# Fitting a helical minibinder to the β-strands of BimA

A sheet of β-strands poses an awkward chemical problem. Most of its backbone groups are already hydrogen-bonded to one another, so a helical partner has to rely largely on side chains. The target here is Burkholderia intracellular motility A (BimA), where the site mixes glycine and alanine with larger hydrophobic residues and a few polar ones.

Target sequence: MSDRAQTVSVGAAGSERQITNVAAGTQDTDMVNVNQLNDAVSSANSYTDQQVGAMQGAVNGVARNAYSGIAAATAMAMVPNIDQDKTMSVGVGGASYQGYAAAAVAVNLRVTQNLVLKAGAGTSRNGTVYGANASYRW

Starting minibinder: DNLSETERMTLEAFRTALNIMISIVQGLIKMLKEAVKHEGGDEKKENKKLIKRLQKFLAIFQGWRAGVNALL

Modelled complex:
């Protein structure tokens, strides 16, 4: 006889009993068997592995894009500015970062004796960076 | 096919840089043309000269872009 209302006691502390031949539960208040628990754990583990794998792939993609961007930006930084006595120039630069090679090109235009425009881009395997500036000198 | 990876990257970078410069120069020409409508005298003459100079550079950059497109 259980000492809790509306309960069934199967054994005692230190003298616990198993319940065998338990059918798979289907209703909210049914018991579950060990096979159902193992299936739920297996499904949860499989879902977790799939989500972790997808996240690892996303992280690796971000890393590759970042390395490409750094290489391209560095290549752009290596392109020289225009000399004072020139009207136009085109320059090239190169760089490498973490195994990612990049090439960059910049175009300079002297609009007036005091004003120079520069536009440039760098390209690597996984991306392109670009930018522009204006420089006023007196 | 005929281009190495490095050559392709360089030409693509050049085209991108040209597109940006073309856009900037076109914007400057547009602004100068609007400013000229409200100017007279020496300022108008100076800005008209600058517009003509920028138009020549624009044509050069557009020609270079066409050349790059033909290579890619």
């Amino acid at each position: 006889m259980s000492d809790r209302a509306q309960t069934v006691s199967v054994g005692a502390a230190g003298s616990e009993r198993q319940i065998t031949n338990v059918a798979a539960g289907t209703q909210d208040t049914d018991m579950v068997n060990v096979n159902q628990l193992n299936d739920a754990v297996s499904s949860a583990n499989s879902y977790t592995d799939q989500q972790v794998g997808a996240m690892q792939g996303a992280v690796n993609g971000v890393a590759r894009n970042a390395y490409s961007g750094i290489a391209a930006a560095t290549a752009m930084a290596m392109v020289p500015n225009i000399d004072q006595d020139k009207t136009m120039s085109v320059g090239v630069g190169g760089a490498s970062y973490q195994g990612y090679a990049a090439a960059a090109v910049a175009v300079n235009l002297r609009v007036t004796q005091n004003l120079v425009l520069k536009a440039g881009a760098g390209t690597s395997r996984n991306g392109t960076v670009y930018g522009a500036n204006a420089s006023y000198r007196w | 096919d005929n281009l190495s990876e490095t050559e392709r990257m360089t030409l693509e970078a050049f085209r991108t840089a040209l597109n940006i410069m073309i856009s900037i120069v076109q914007g400057l020409i547009k602004m100068l043309k609007e400013a000229v409508k409200h100017e007279g005298g020496d300022e108008k003459k100076e800005n008209k000269k600058l517009i003509k100079r920028l138009q020549k550079f624009l044509a050069i950059f557009q020609g270079w872009r066409a050349g790059v497109n033909a290579l890619l």

All structures and binding effects below are predicted by a model, and none is an experimental result.

Binder helix 1 lays M9, A13, F14, T16, A17, I20 and M21 across the strands, while its E5 forms a salt bridge with target R125. Helix 2 brings R53, L54, F57, I60, F61 and W64 to the region around target M88 and L109 to V111. The binder has 72 residues, so every higher number belongs to the target. Each step changes the current lead, the best design up to that point, and is compared with it.

## Around the target strand from V107 to T112

Q: In step 1, the starting binder receives E43K and L50I, both in helix 2. How does it fare?

A: It comes out far ahead in the prediction and becomes the current lead, with both changes carried forward. L50 only grazes target V111, whereas I50 rests against T112, perhaps because branching closer to the backbone suits that spot. Position 43 has no lasting target contact with either charge. The new packing is the visible difference, but neither change is tested alone.

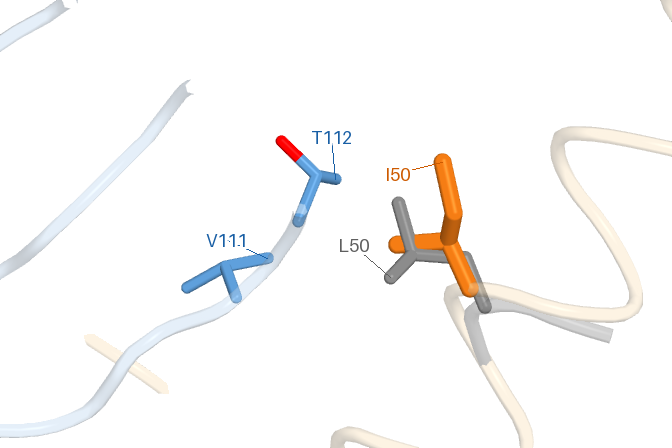
Binder change L50I near target V111 and T112, with the old side chain gray, the new one orange and target residues blue. Here and below, any dashes link polar atoms that lie close in one sampled model; the text follows the consensus of the predictions, so the two can differ.

Q: Step 2 combines M21V in helix 1 with R53K in helix 2. What follows?

A: The variant ranks far lower and is dropped. In the current lead, M21 reaches target V107, L109 and L117 to A119, and R53 hydrogen-bonds to the backbone of R110 and V111. The variant cannot be placed reliably, so its contacts are unknown. Valine may be too short to span methionine's patch, and lysine may not reproduce arginine's hydrogen bonds.

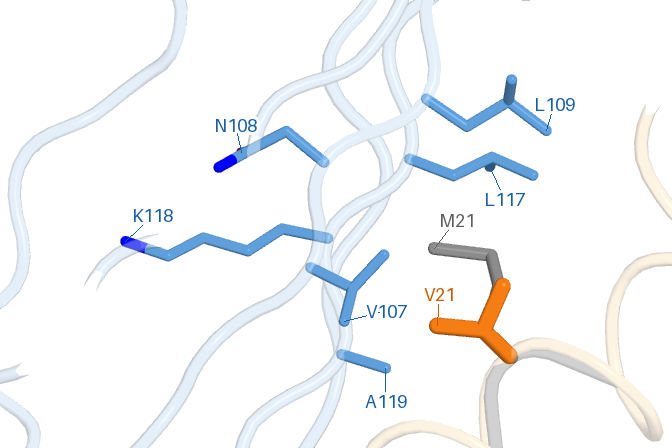
M21V, laid onto the earlier design's pose, among target V107 to L109 and L117 to A119.

Q: Step 3 makes L54I alone, in helix 2. Does the choice of isomer matter?

A: The modelled interface deteriorates sharply, so L54 stays. Both side chains lie against target V111. Elsewhere, binder M21 gains contact with target N108, and E5 loses its salt bridge to R125. A β-branched residue might shift how the binder sits, but the local contacts do not explain so large a loss.

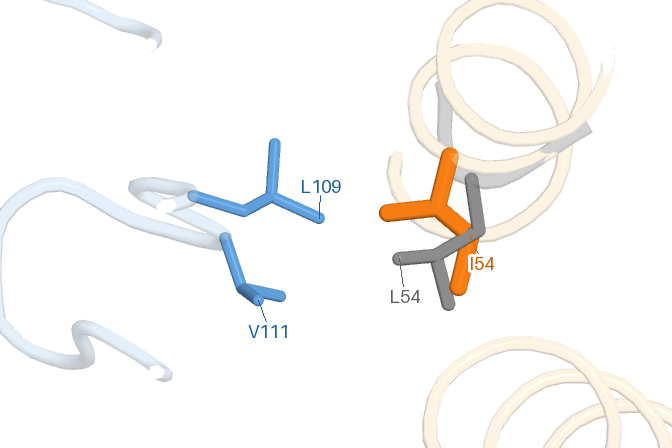
L54I beside target L109 and V111.

## Helix 1 over target A103 to V105

Q: What do A13N and L28P, both in helix 1, do in step 4?

A: Together they are predicted to be very harmful, and neither is kept. A13 sits against target A104, V105 and A121, while L28 just brushes L117. No dependable arrangement emerges for the variant. Asparagine would put a larger, polar group in a nonpolar spot, and proline tends to break helices, so either could be responsible.

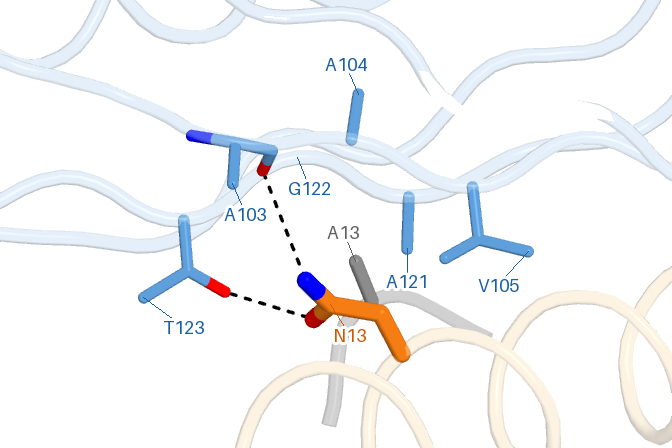
A13N facing target A103 to V105 and A121 to T123.

Q: Step 5 pairs A13L with R53V. Where does this variant rank?

A: It ranks far below the current lead and is set aside. With no trustworthy placement, only the old contacts offer clues. Leucine is nonpolar but may be too large for the space that A13 fills beside target A104, V105 and A121. Valine's side chain also cannot make R53's hydrogen bonds to the target backbone.

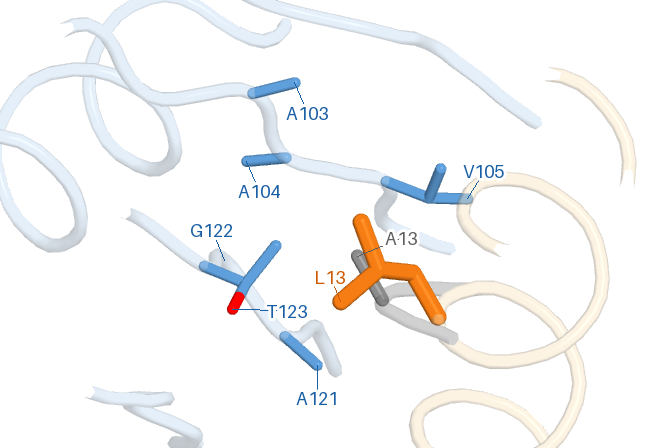
A13L with target A103 to V105 and A121 to T123.

Q: In step 6, T10S removes a methyl group from helix 1. What is the effect?

A: The design falls far behind in the prediction, and T10 is retained. Threonine lightly touches target V92, A103 and V105, while serine no longer reaches V92. Binder A13 also loses its packing against A104, and the salt bridge from E5 to R125 disappears. The methyl group may help seat the helix, although its own contacts look modest.

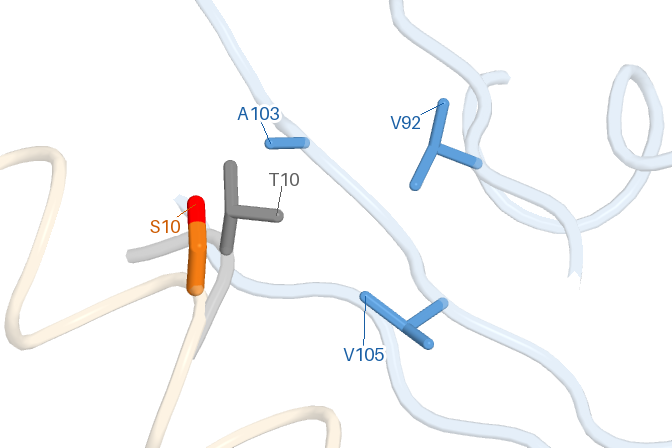
T10S near target V92, A103 and V105.

## The binder's aromatic residues and target M88

Q: Step 7 introduces E5A in helix 1 and F57L in helix 2. How does the interface respond?

A: The modelled interface deteriorates greatly, and both changes are discarded. Alanine cannot form E5's salt bridge with target R125, and leucine offers less surface than the F57 ring that covers T87, M88 and L109. Either loss could matter, but the variant's position is too uncertain to tell.

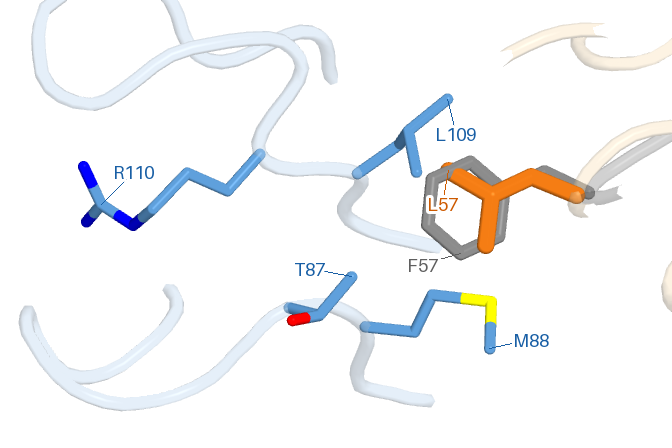
F57L beside target T87, M88, L109 and R110.

Q: Step 8 makes R53V and W64Y, both in helix 2. What is predicted?

A: The pair comes out far behind, leaving the current lead in place. Valine gives up the hydrogen bonds to the backbone of target R110 and V111 and is less favorable in a helix. Tyrosine may cover M88 and V90 less fully than tryptophan. Without a credible structure for the complex, these remain inferences.

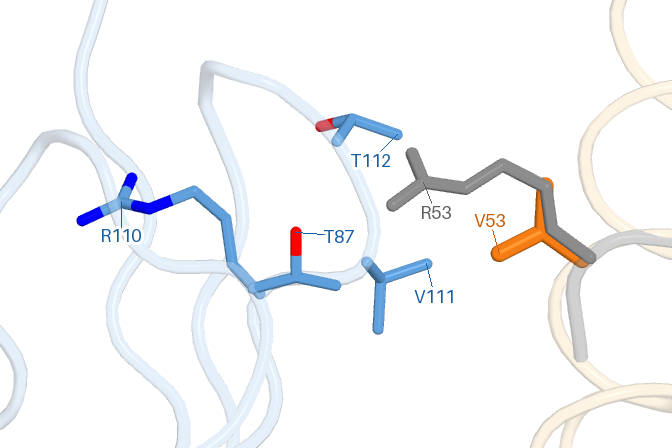
R53V near target T87 and R110 to T112.

Q: How does the binder fare with M21F and F57I in step 9?

A: It ranks much lower, and neither change survives. The model finds no convincing fit. A rigid ring may not follow the surface between target V107 and A119 as flexible M21 does, and isoleucine may be a poor substitute for the flat face of F57 against M88 and L109.

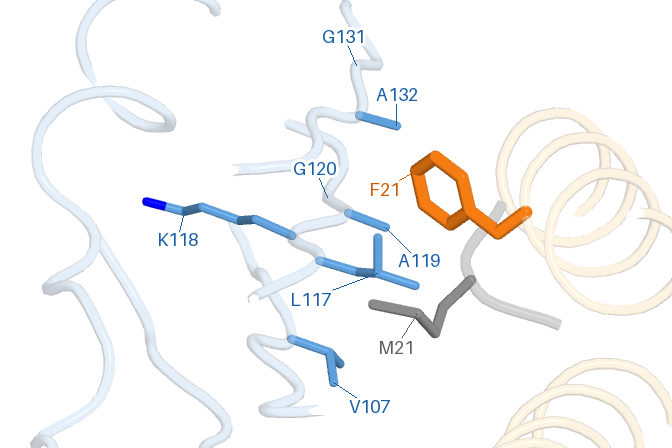
M21F among target V107, L117 to G120, G131 and A132.

Q: Step 10 brings T16I to helix 1 and F57Y to helix 2. What results?

A: The modelled interface improves, and both changes enter the current lead. I16 lies against target A121 and Y130 as threonine does, but is more hydrophobic. Y57 keeps the ring's contacts with T87, M88 and L109 while adding a hydroxyl. Binder M9 also gains a backbone hydrogen bond to target T123. The credit cannot be divided between the two changes.

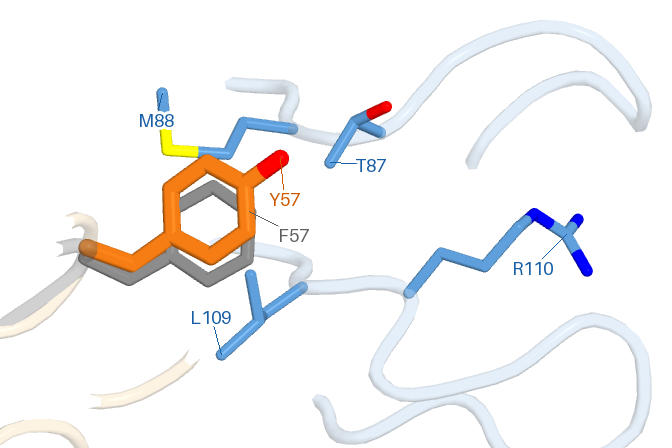
F57Y beside target T87, M88, L109 and R110.

## The helical faces and their margins

Q: Step 11 changes neighboring turns of helix 1 with A13F and I16M. How does this compare?

A: The combination is predicted to be strongly harmful and is not kept. A13 and I16 both rest on target A121, with I16 also reaching Y130, but the variant has no reliable placement. All three larger residues tried at position 13 accompany large losses, which suggests limited room, although each arrives with a second change.

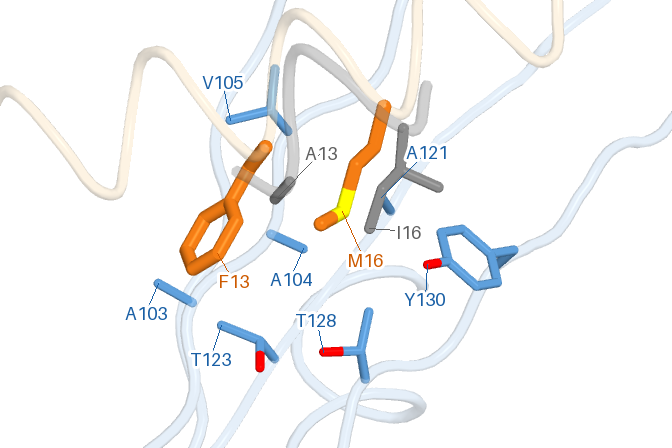
A13F and I16M over target A103 to V105, A121, T123, T128 and Y130.

Q: In step 12, R53E reverses a charge on helix 2. What happens?

A: The ranking hardly moves, and the current lead keeps R53. Arginine here hydrogen-bonds to the backbone of target V111, whereas glutamate makes no persistent contact. Binder T10 meanwhile settles against target V92. In this design, the hydrogen bond appears either dispensable or offset by other adjustments.

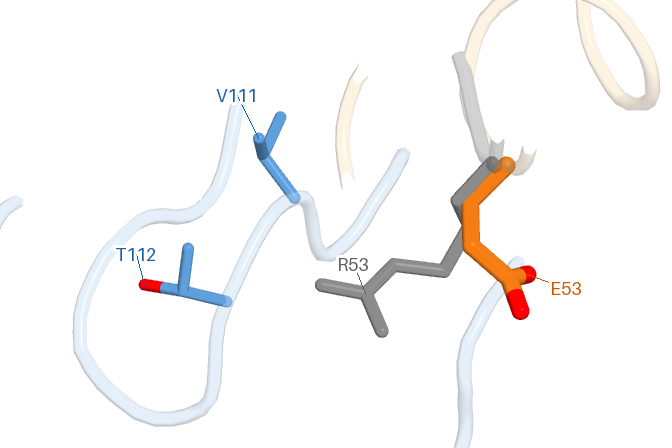
R53E near target V111 and T112.

Q: Step 13 places V25Y and L28V in helix 1. What is the outcome?

A: This variant lands far behind in the prediction and is dropped. In the current lead, V25 skims target L109 and L28 rests on V111. The new contacts cannot be assigned with confidence. Tyrosine may crowd its surroundings, or the shorter valine at position 28 may leave a gap.

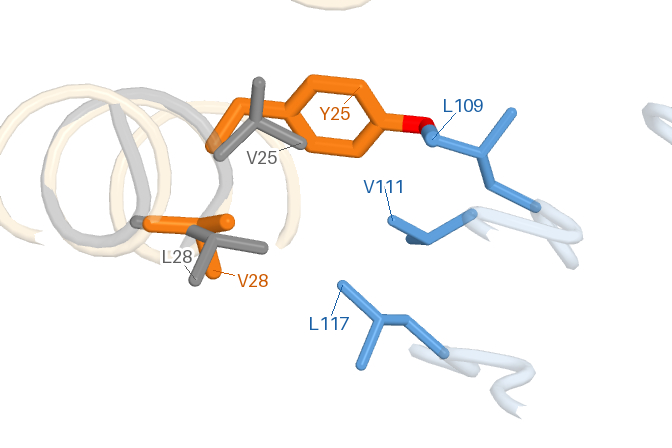
V25Y and L28V with target L109, V111 and L117.

Q: What does Q26E, in helix 1, do in step 14?

A: It is predicted to be harmless but brings no clear gain, so Q26 remains. Neither glutamine nor glutamate holds a contact with the target, which probably explains why the added charge matters little.

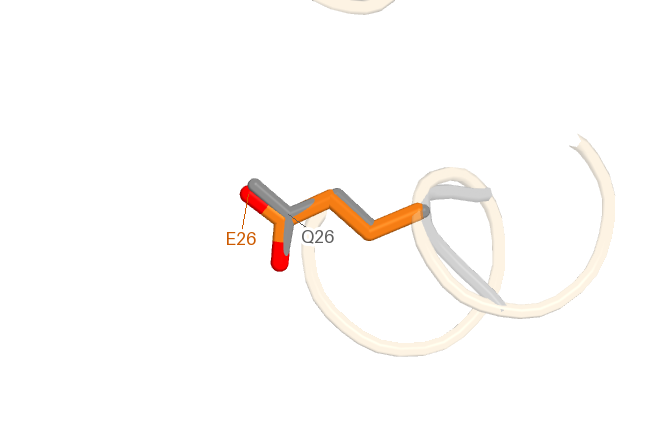
Q26E, with no target residue close enough to be drawn.

## Around target L109 and G120

Q: Step 15 exchanges a ring for a flexible chain in helix 2 with F61M. How does it rank?

A: It ranks higher, and M61 joins the current lead. F61 contacts target M88, V107 and L109, while methionine keeps only L109, and binder L28 loses its packing on V111. However, binder Y57 now lies against target R110 and hydrogen-bonds to its backbone. The slimmer side chain may let the tyrosine, one helical turn away, settle more favorably.

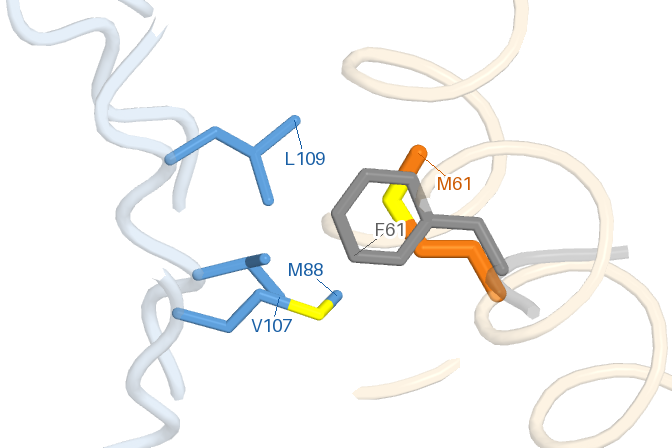
F61M among target M88, V107 and L109.

Q: Step 16 applies R53E to the design that now carries M61. What does it do here?

A: It comes out behind in the prediction, so R53 stays. Arginine only brushes target R110 and V111, and glutamate has no stable contact. The larger difference is at binder Y57, which loses its packing on T87 and R110 and its hydrogen bond to the R110 backbone. A hydrogen bond from Y57 to T87 and contact between M61 and M88 appear instead. Position 53 may support the tyrosine's new arrangement, which would explain why the same change is neutral in step 12.

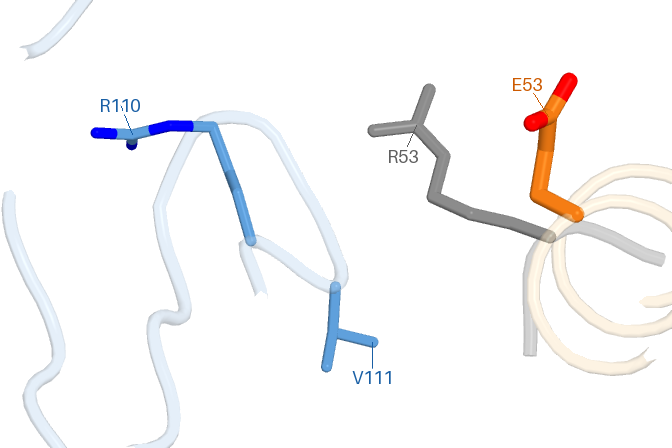
R53E near target R110 and V111.

Q: In step 17, A17S adds a hydroxyl to helix 1. How does the design fare?

A: It finishes about level in the prediction, and A17 is retained. Serine preserves alanine's contact with target G120 and adds hydrogen bonds to the backbone of V105 and A121. The salt bridge from binder E5 to R125 also returns. The cost of removing water from the hydroxyl may cancel these gains.

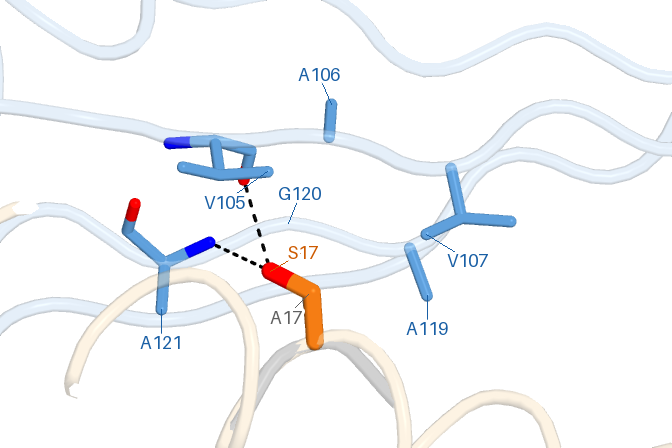
A17S between target V105 to V107 and A119 to A121.

## The interface as a whole

The best design overall comes from step 15. It carries T16I, E43K, L50I, F57Y and F61M, ranks far above the start, and has a confidently predicted interface.

Final sequence: DNLSETERMTLEAFRIALNIMISIVQGLIKMLKEAVKHEGGDKKKENKKIIKRLQKYLAIMQGWRAGVNALL

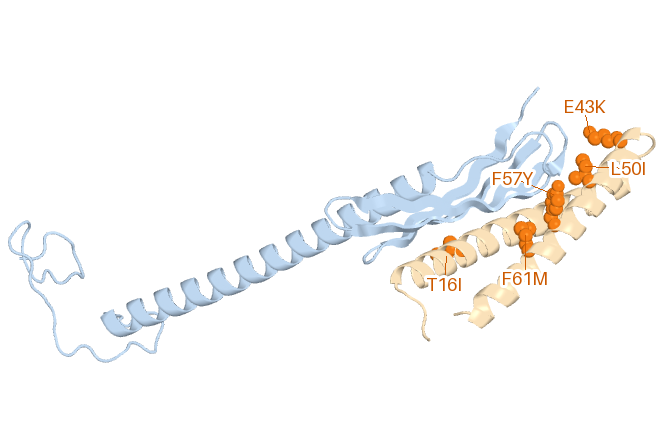
The final complex, with the target pale blue, the binder pale orange and side chains that differ from the start as orange spheres.

On helix 1, the predictions favor small residues at binder positions 13 and 17, over target A104, G120 and A121. Alanine serves at both, and serine is tolerated at 17. Larger hydrophobic residues surround them: M9 near target T123, F14 on V90, V105 and V107, I16 and I20 on Y130, and flexible M21 reaching from V107 to A119.

On helix 2, they favor isoleucine at 50 against target T112, leucine at 54 against V111, and I60 and W64 over M88. Tyrosine at 57 combines packing with hydrogen bonds to the backbone of T87 and R110, apparently helped by methionine at 61 and arginine at 53. The benefits of I16, I50 and Y57 are each seen only alongside another change.

The clearest things to avoid are T10S, L54I and, once M61 is present, R53E. Paired changes also caution, less firmly, against bulk at 13 or 25, valine or phenylalanine at 21, proline or valine at 28, and loss of the ring at 57. Extra polar contacts alone do not ensure a gain, and the best design does without the E5 salt bridge. The predictions chiefly favor a hydrophobic face whose side chains match the strands in size and shape.